# Fitting a helical minibinder to a DUF3892 domain

A surface that mixes greasy side chains with acids and hydroxyls poses an awkward problem: a binder has to cover the nonpolar parts without stranding polar groups away from water. The site here is that kind of surface, formed by a helix and the neighbouring strands and loops of a DUF3892 domain-containing protein from Fructilactobacillus lindneri. Nothing has been tested at the bench, so all structures and binding effects below are model predictions.

Target sequence: MVIIMNDEIIKVHLDNPDSDKESDITSVQLLNGGVVSIELIISYIDSGTKFFYTTASKAIADVEVVRPEGKMPYIRTMHDGTLDDNLLSLPRF

Starting binder, 64 residues: QSTEEIYNSFSEEEQQEVLKFYDKSVEAYRKYFKAKGGKDMSDEDKAEMFDFHVRRVQRMKAQQ

At the start, the binder's second helix lies against the target helix that carries Glu39, Leu40, Ser43, Tyr44 and Ser47. Its third helix meets target Tyr44 from another side and reaches Asp7, Thr49 and Phe51. Each step makes one or two substitutions in the reference, meaning the best design so far, and these carry forward only if the variant outperforms it.

## The face of the target helix

Step 1 is S25A. Binder Ser25 rests on target Tyr44 and hydrogen bonds to target Ser47. Predicted binding is unchanged, so the reference stands. Alanine keeps the Tyr44 contact but cannot make the hydrogen bond, while the binder's third helix picks up contacts with target Leu40 and Tyr44. The bond is probably worth little, since water can satisfy a serine hydroxyl about as well.

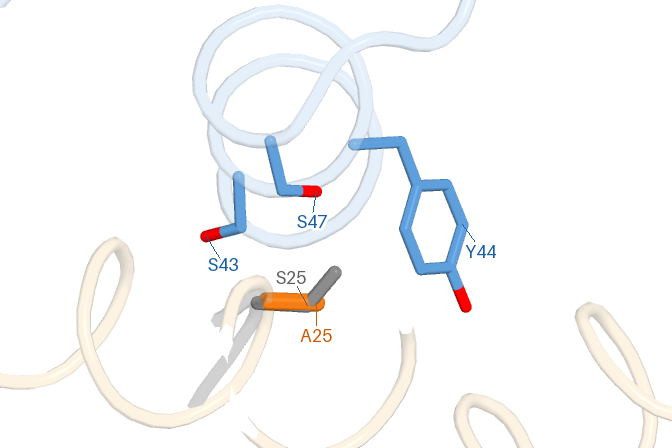
S25A beside target Ser43, Tyr44 and Ser47, with the old side chain in gray, the new one in orange and target residues in blue. Throughout, dashed lines are the polar contacts of just the one model drawn; the description keeps to bonds found in a majority of the models.

Step 2, S25D + Y29V, replaces the same serine along with binder Tyr29, which covers target Glu39 and Leu40. The pair comes out behind in the prediction and is dropped. Asp25 keeps the bond to target Ser47 and touches Ser43 and Tyr44, while Val29 reaches only target Leu40. Either a carboxylate near an already acidic helix or the loss of a broad ring could be responsible.

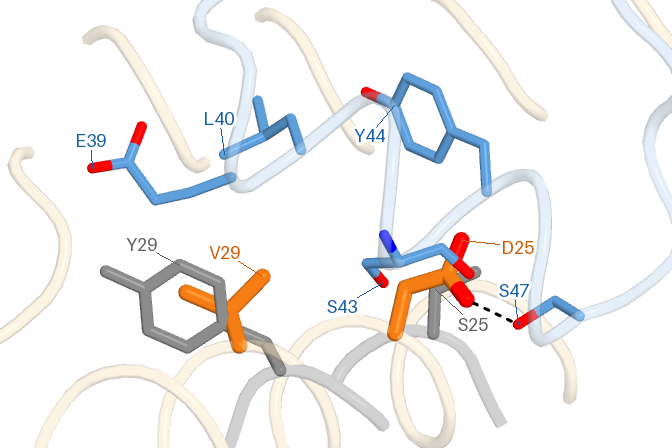
S25D + Y29V with target Glu39, Leu40, Ser43, Tyr44 and Ser47.

## Around target Tyr44

In step 3, F21H + H53F, two rings trade places. Binder Phe21 only grazes target Ser47, and binder His53 makes marginal contact with target Tyr44 and Ser47. Predicted binding is improved, and this variant becomes the reference.

Both new rings lie against target Met5, and Phe53 also sits on target Tyr44. Binder Glu13 and Glu17 now reach target Met1 and Ile3, and binder Arg56 forms a salt bridge with target Asp7. The gain plausibly comes from recruiting the target's nonpolar N-terminal segment, as methionine packs well on aromatic faces. Neither substitution is tested alone, so they share the credit.

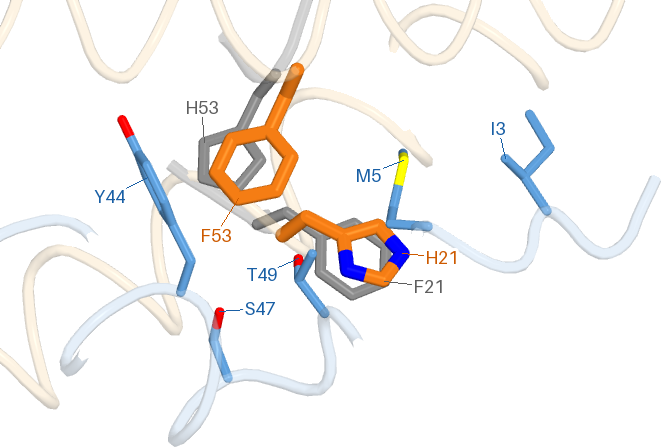
F21H + H53F with target Ile3, Met5, Tyr44, Ser47 and Thr49.

Step 4 combines F52W + K61Y. Binder Phe52 nestles among target Tyr44, Thr49 and Phe51, whereas binder Lys61 hardly reaches target Met1. Predicted affinity decreases sharply, and neither is kept. Trp52 touches target Leu30, Tyr44 and Phe51 but no longer Thr49. Tyr61 settles on target Ile3, which binder Val57 leaves, and binder Glu13 loses its bond to the target's Met1 backbone. The indole may be too bulky, although the tyrosine could also be disturbing the target's N-terminus.

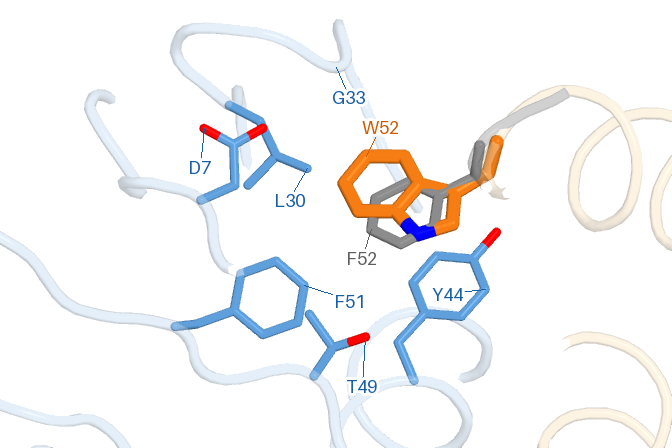
F52W with target Asp7, Leu30, Gly33, Tyr44, Thr49 and Phe51.

Step 5 tries S25A in the current reference, where binder Ser25 still hydrogen bonds to target Ser47. The prediction shows no real difference, and serine stays. Ala25 merely brushes target Ser43, Tyr44 and Ser47. This hydrogen bond now appears dispensable in two backgrounds.

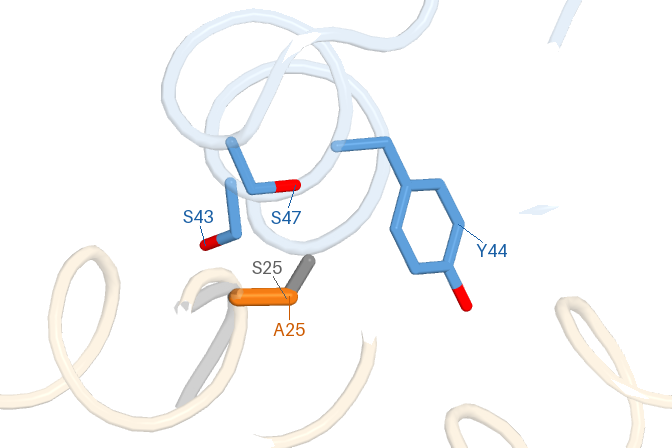
S25A with target Ser43, Tyr44 and Ser47.

Step 6 is F52I alone, replacing the binder ring that contacts target Tyr44, Thr49 and Phe51. It is predicted to weaken binding severely and is discarded. The model cannot place this variant reliably, so there are no new contacts to interpret. Isoleucine is hydrophobic too, but shorter and branched near the backbone, which suggests that this position needs the reach and flat shape of a ring.

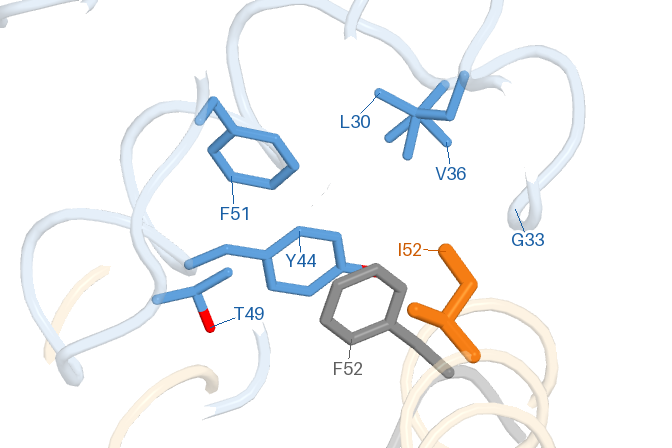
F52I with target Leu30, Gly33, Val36, Tyr44, Thr49 and Phe51.

## The polar edge at target Asn6 and Asp7

Step 7, R59G, removes a binder arginine that hydrogen bonds to the backbone of target Asn6 and leans on target Asn32. Predicted affinity holds level, and the reference keeps its arginine. Gly59 has no lasting contact with the target. Pinning down a long, flexible side chain may cost about as much as its contacts return.

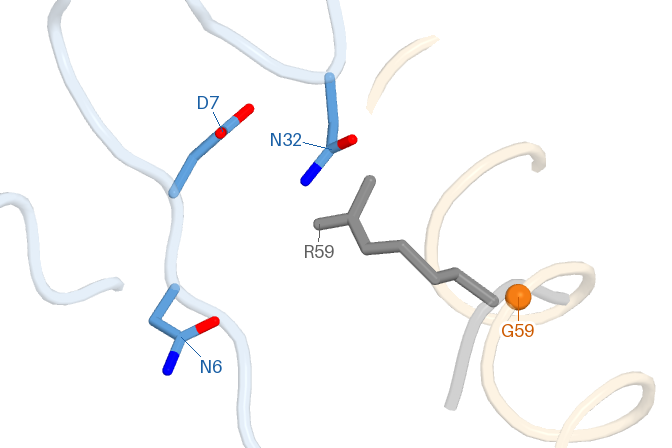
R59G with target Asn6, Asp7 and Asn32.

Step 8 is R56N. Binder Arg56 lies along target Met5 and forms the salt bridge with target Asp7. Predicted affinity increases, making this the new reference.

Asn56 keeps the Met5 contact and trades the salt bridge for a hydrogen bond to the backbone of target Asn6. Binder Phe52 gains target Leu30 and binder Val57 gains target Met5, though binder Met60 lets go of target Ile3. A likely reading is that a neutral amide suits this stretch of backbone and, being less bulky than arginine, lets the nearby nonpolar residues seat better. A salt bridge is no guarantee of the best fit, since both charges must shed water to form it.

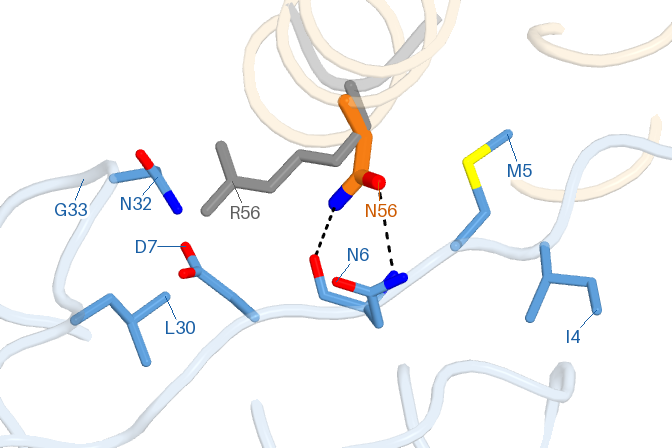
R56N with target Ile4, Met5, Asn6, Asp7, Leu30, Asn32 and Gly33.

## The patch between target Met5 and Phe51

Step 9 makes H21Q + F53S. Both binder rings contact target Met5, and Phe53 also contacts target Tyr44. The variant falls far behind in the prediction and is set aside. Gln21 still reaches Met5, but Ser53 makes no stable contact. Binder Phe52 loses target Leu30 and Phe51, and binder Asn56 loses its backbone bond, while new contacts appear at target Leu40 and Tyr44. A cavity left by the missing phenyl ring is a reasonable suspect, but the glutamine may contribute.

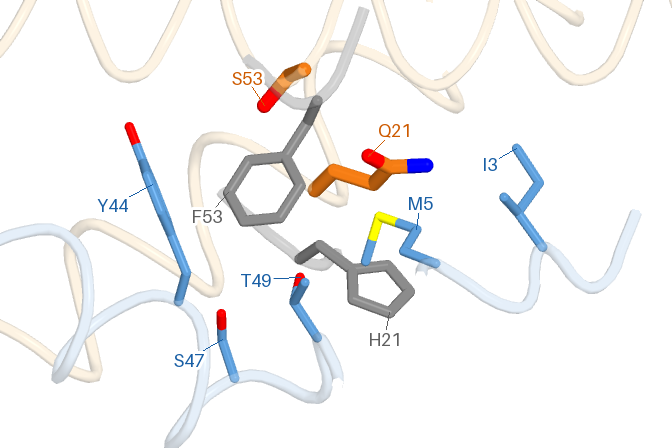
H21Q + F53S with target Ile3, Met5, Tyr44, Ser47 and Thr49.

Step 10 is F52Q, at a point where binder Phe52 touches target Leu30, Tyr44, Thr49 and Phe51. Predicted binding is greatly reduced, so phenylalanine stays. Gln52 retains only Tyr44, and new hydrogen bonds from other binder residues to target Ile4, Ser43 and Ser47 do not compensate. An amide is presumably a poor filler for this largely nonpolar recess. Together with the isoleucine and tryptophan variants, this points to a preference for the size and shape of a phenyl ring.

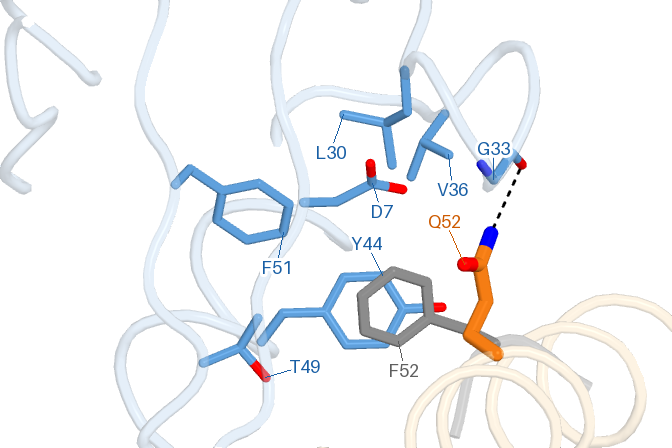
F52Q with target Asp7, Leu30, Gly33, Val36, Tyr44, Thr49 and Phe51.

## Along the binder's second helix

Step 11, A28D, changes a binder alanine that sits against target Asp46. The substitution is predicted to weaken binding and is not retained. Asp28 still lies against Asp46, and binder Tyr32 loses target Arg67. Repulsion between the adjacent carboxylates is the simplest explanation.

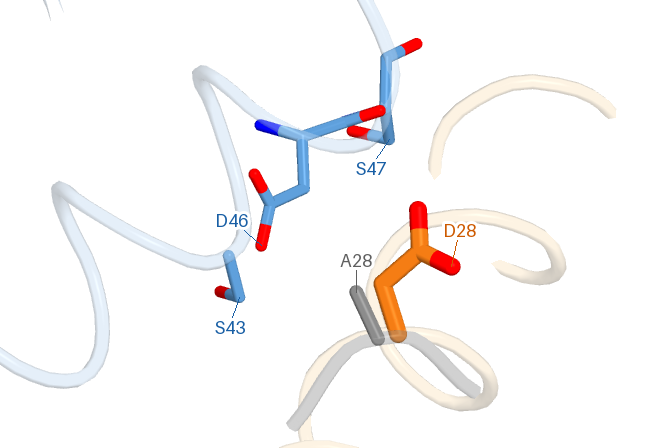
A28D with target Ser43, Asp46 and Ser47.

Step 12 is E17I, where binder Glu17 rests on target Ile3. It comes out even in the prediction, leaving the reference in place. Ile17 only skims target Met1, Ile3 and Met5. A hydrophobic side chain probably gains little here because it buries so little surface.

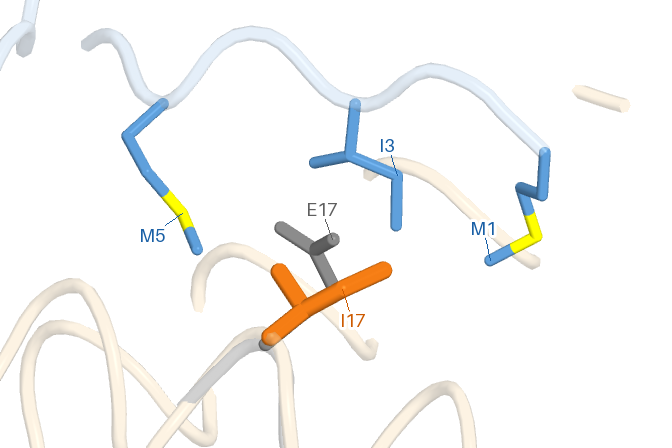
E17I with target Met1, Ile3 and Met5.

In step 13, Y29F takes the hydroxyl off the binder ring that covers target Glu39. Predicted binding is essentially unchanged, and tyrosine is retained. Phe29 contacts target Glu39 and Leu40, so the ring seems able to do the job without its hydroxyl.

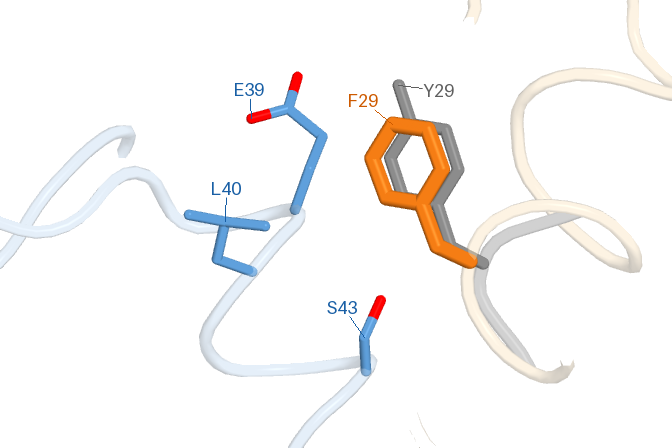
Y29F with target Glu39, Leu40 and Ser43.

Step 14 is H21D, replacing the binder histidine that lies on target Met5. Predicted affinity drops steeply, and the reference stands. Asp21 leaves Met5 and makes only a glancing contact with target Ser47. The effect spreads: binder Phe53 also loses Met5, and binder Phe52 loses target Leu30 and Phe51. A short, charged side chain likely cannot support the packing around the methionine, so position 21 seems to matter well beyond its own contact.

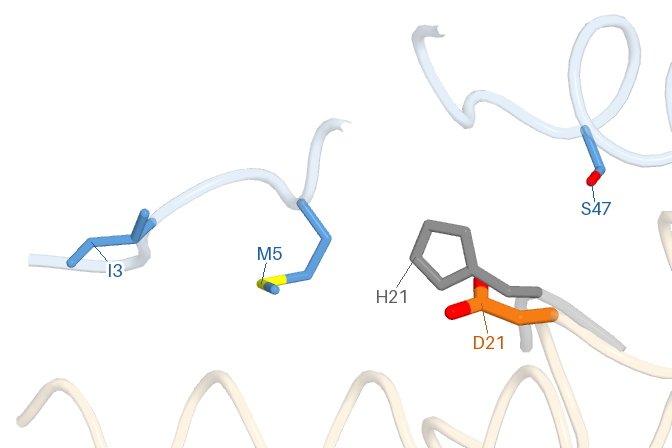
H21D with target Ile3, Met5 and Ser47.

## The rim of the interface

Step 15, E48Y, replaces a binder glutamate that leans on target Leu40. Predicted binding is reduced, so it is not carried forward. Tyr48 leaves Leu40 and scarcely meets target Tyr44. Binder Arg59 gains a salt bridge with target Asp7, while binder Tyr32 and Val57 lose target Pro73 and Ile3, respectively. The ring apparently finds no surface to replace the one the glutamate covered.

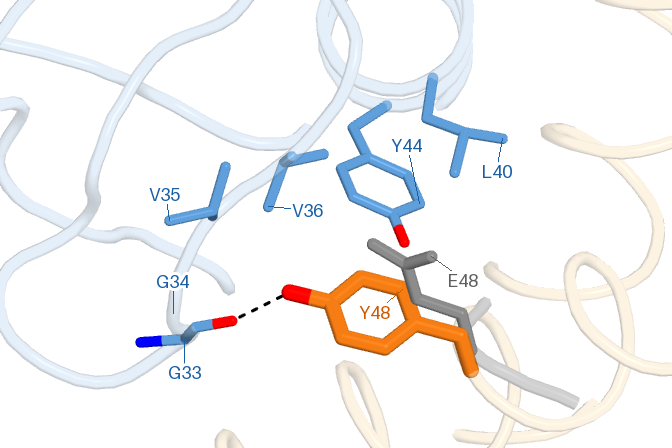
E48Y with target Gly33, Gly34, Val35, Val36, Leu40 and Tyr44.

Step 16 pairs F33W + N56M. Binder Phe33 fits against target Glu39, Ile42, Met72 and Pro73, and binder Asn56 touches target Met5 and bonds to the Asn6 backbone. The reference comes out ahead in the prediction and is kept. Trp33 has the same partners as phenylalanine. Met56 touches target Met5 and Asn6 without the hydrogen bond, and binder Val57 loses Met5. Losing that bond may explain the result, but crowding by the tryptophan cannot be excluded.

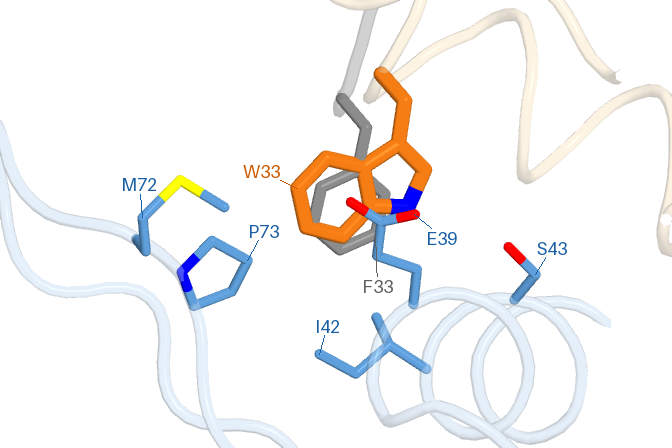
F33W with target Glu39, Ile42, Ser43, Met72 and Pro73.

Step 17 is E17I + N56Q, changing the binder glutamate on target Ile3 and the asparagine that meets target Met5 and the Asn6 backbone. Predicted affinity stays about the same, and neither is adopted. Ile17 contacts Ile3, and Gln56 preserves both the Met5 contact and the backbone bond. Since E17I alone makes no predicted difference, glutamine looks like an acceptable stand-in, supporting the idea that the amide is what counts.

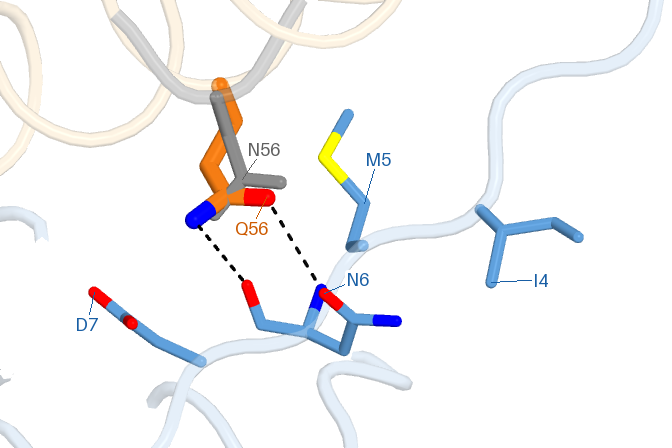
N56Q with target Ile4, Met5, Asn6 and Asp7.

Step 18, E17R + Y29R, puts arginines in place of the binder residues that touch target Ile3 and Glu39, respectively. Predicted binding is drastically reduced, and the pair is rejected. No trustworthy pose emerges, so contacts cannot explain the result. Arginine near target Glu39 might look attractive on charge alone, but both variants lacking an aromatic ring at binder position 29 fare worse in the prediction. Each carries a second substitution, so that remains only a hint.

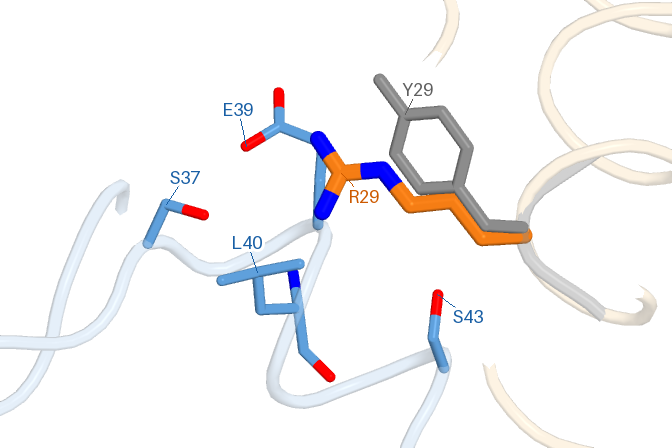
Y29R laid onto the earlier design's pose, with target Ser37, Glu39, Leu40 and Ser43.

Step 19 is E17T, again at the binder glutamate resting on target Ile3. The prediction puts it level with the reference, which stays. Thr17 makes only faint contact with target Ile3 and Met5. As with isoleucine, the position seems too peripheral for the swap to matter.

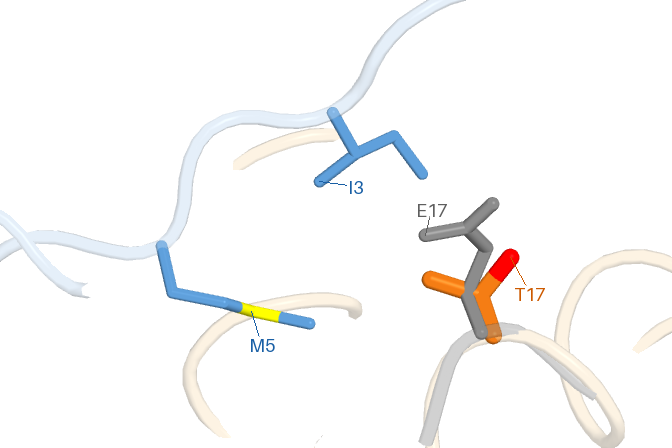
E17T with target Ile3 and Met5.

## What the target asks of a binder

The best design is the one from step 8, carrying F21H + H53F + R56N. Its predicted binding is greatly improved over the start, and its interface is modelled with confidence.

Final sequence: QSTEEIYNSFSEEEQQEVLKHYDKSVEAYRKYFKAKGGKDMSDEDKAEMFDFFVRNVQRMKAQQ

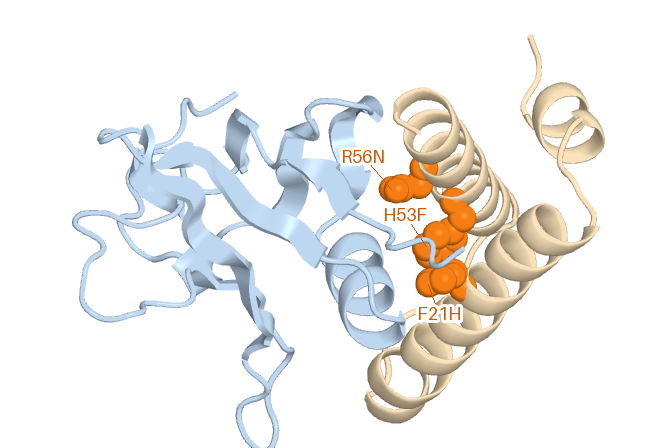
The whole final complex, with the target in pale blue, the binder in pale orange and the side chains that differ from the start as orange spheres.

The predictions favor a core built around binder Phe52, which fills the recess formed by target Leu30, Tyr44, Thr49 and Phe51. Beside it, they favor binder Phe53 spanning target Met5 and Tyr44, with binder His21 also on Met5. At binder position 56 they prefer a neutral amide, asparagine or probably glutamine, that can hydrogen bond to the target's Asn6 backbone.

Along the target helix, the models support a small, uncharged residue at binder position 28, tyrosine or phenylalanine at 29, and keeping Glu48 against target Leu40. Binder Phe33 covers target Ile42, Met72 and Pro73, although it is never tested alone. There is more freedom at binder positions 17 (glutamate, isoleucine or threonine), 25 (serine or alanine) and 59, where even glycine is tolerated in the one background tried.

The predictions argue against aspartate at binder position 21 or facing target Asp46, against branched or polar replacements for Phe52, and against assuming that a larger ring or an extra salt bridge will help. They favor close nonpolar packing across target Met5 and Tyr44, edged by an amide that meets the target's backbone.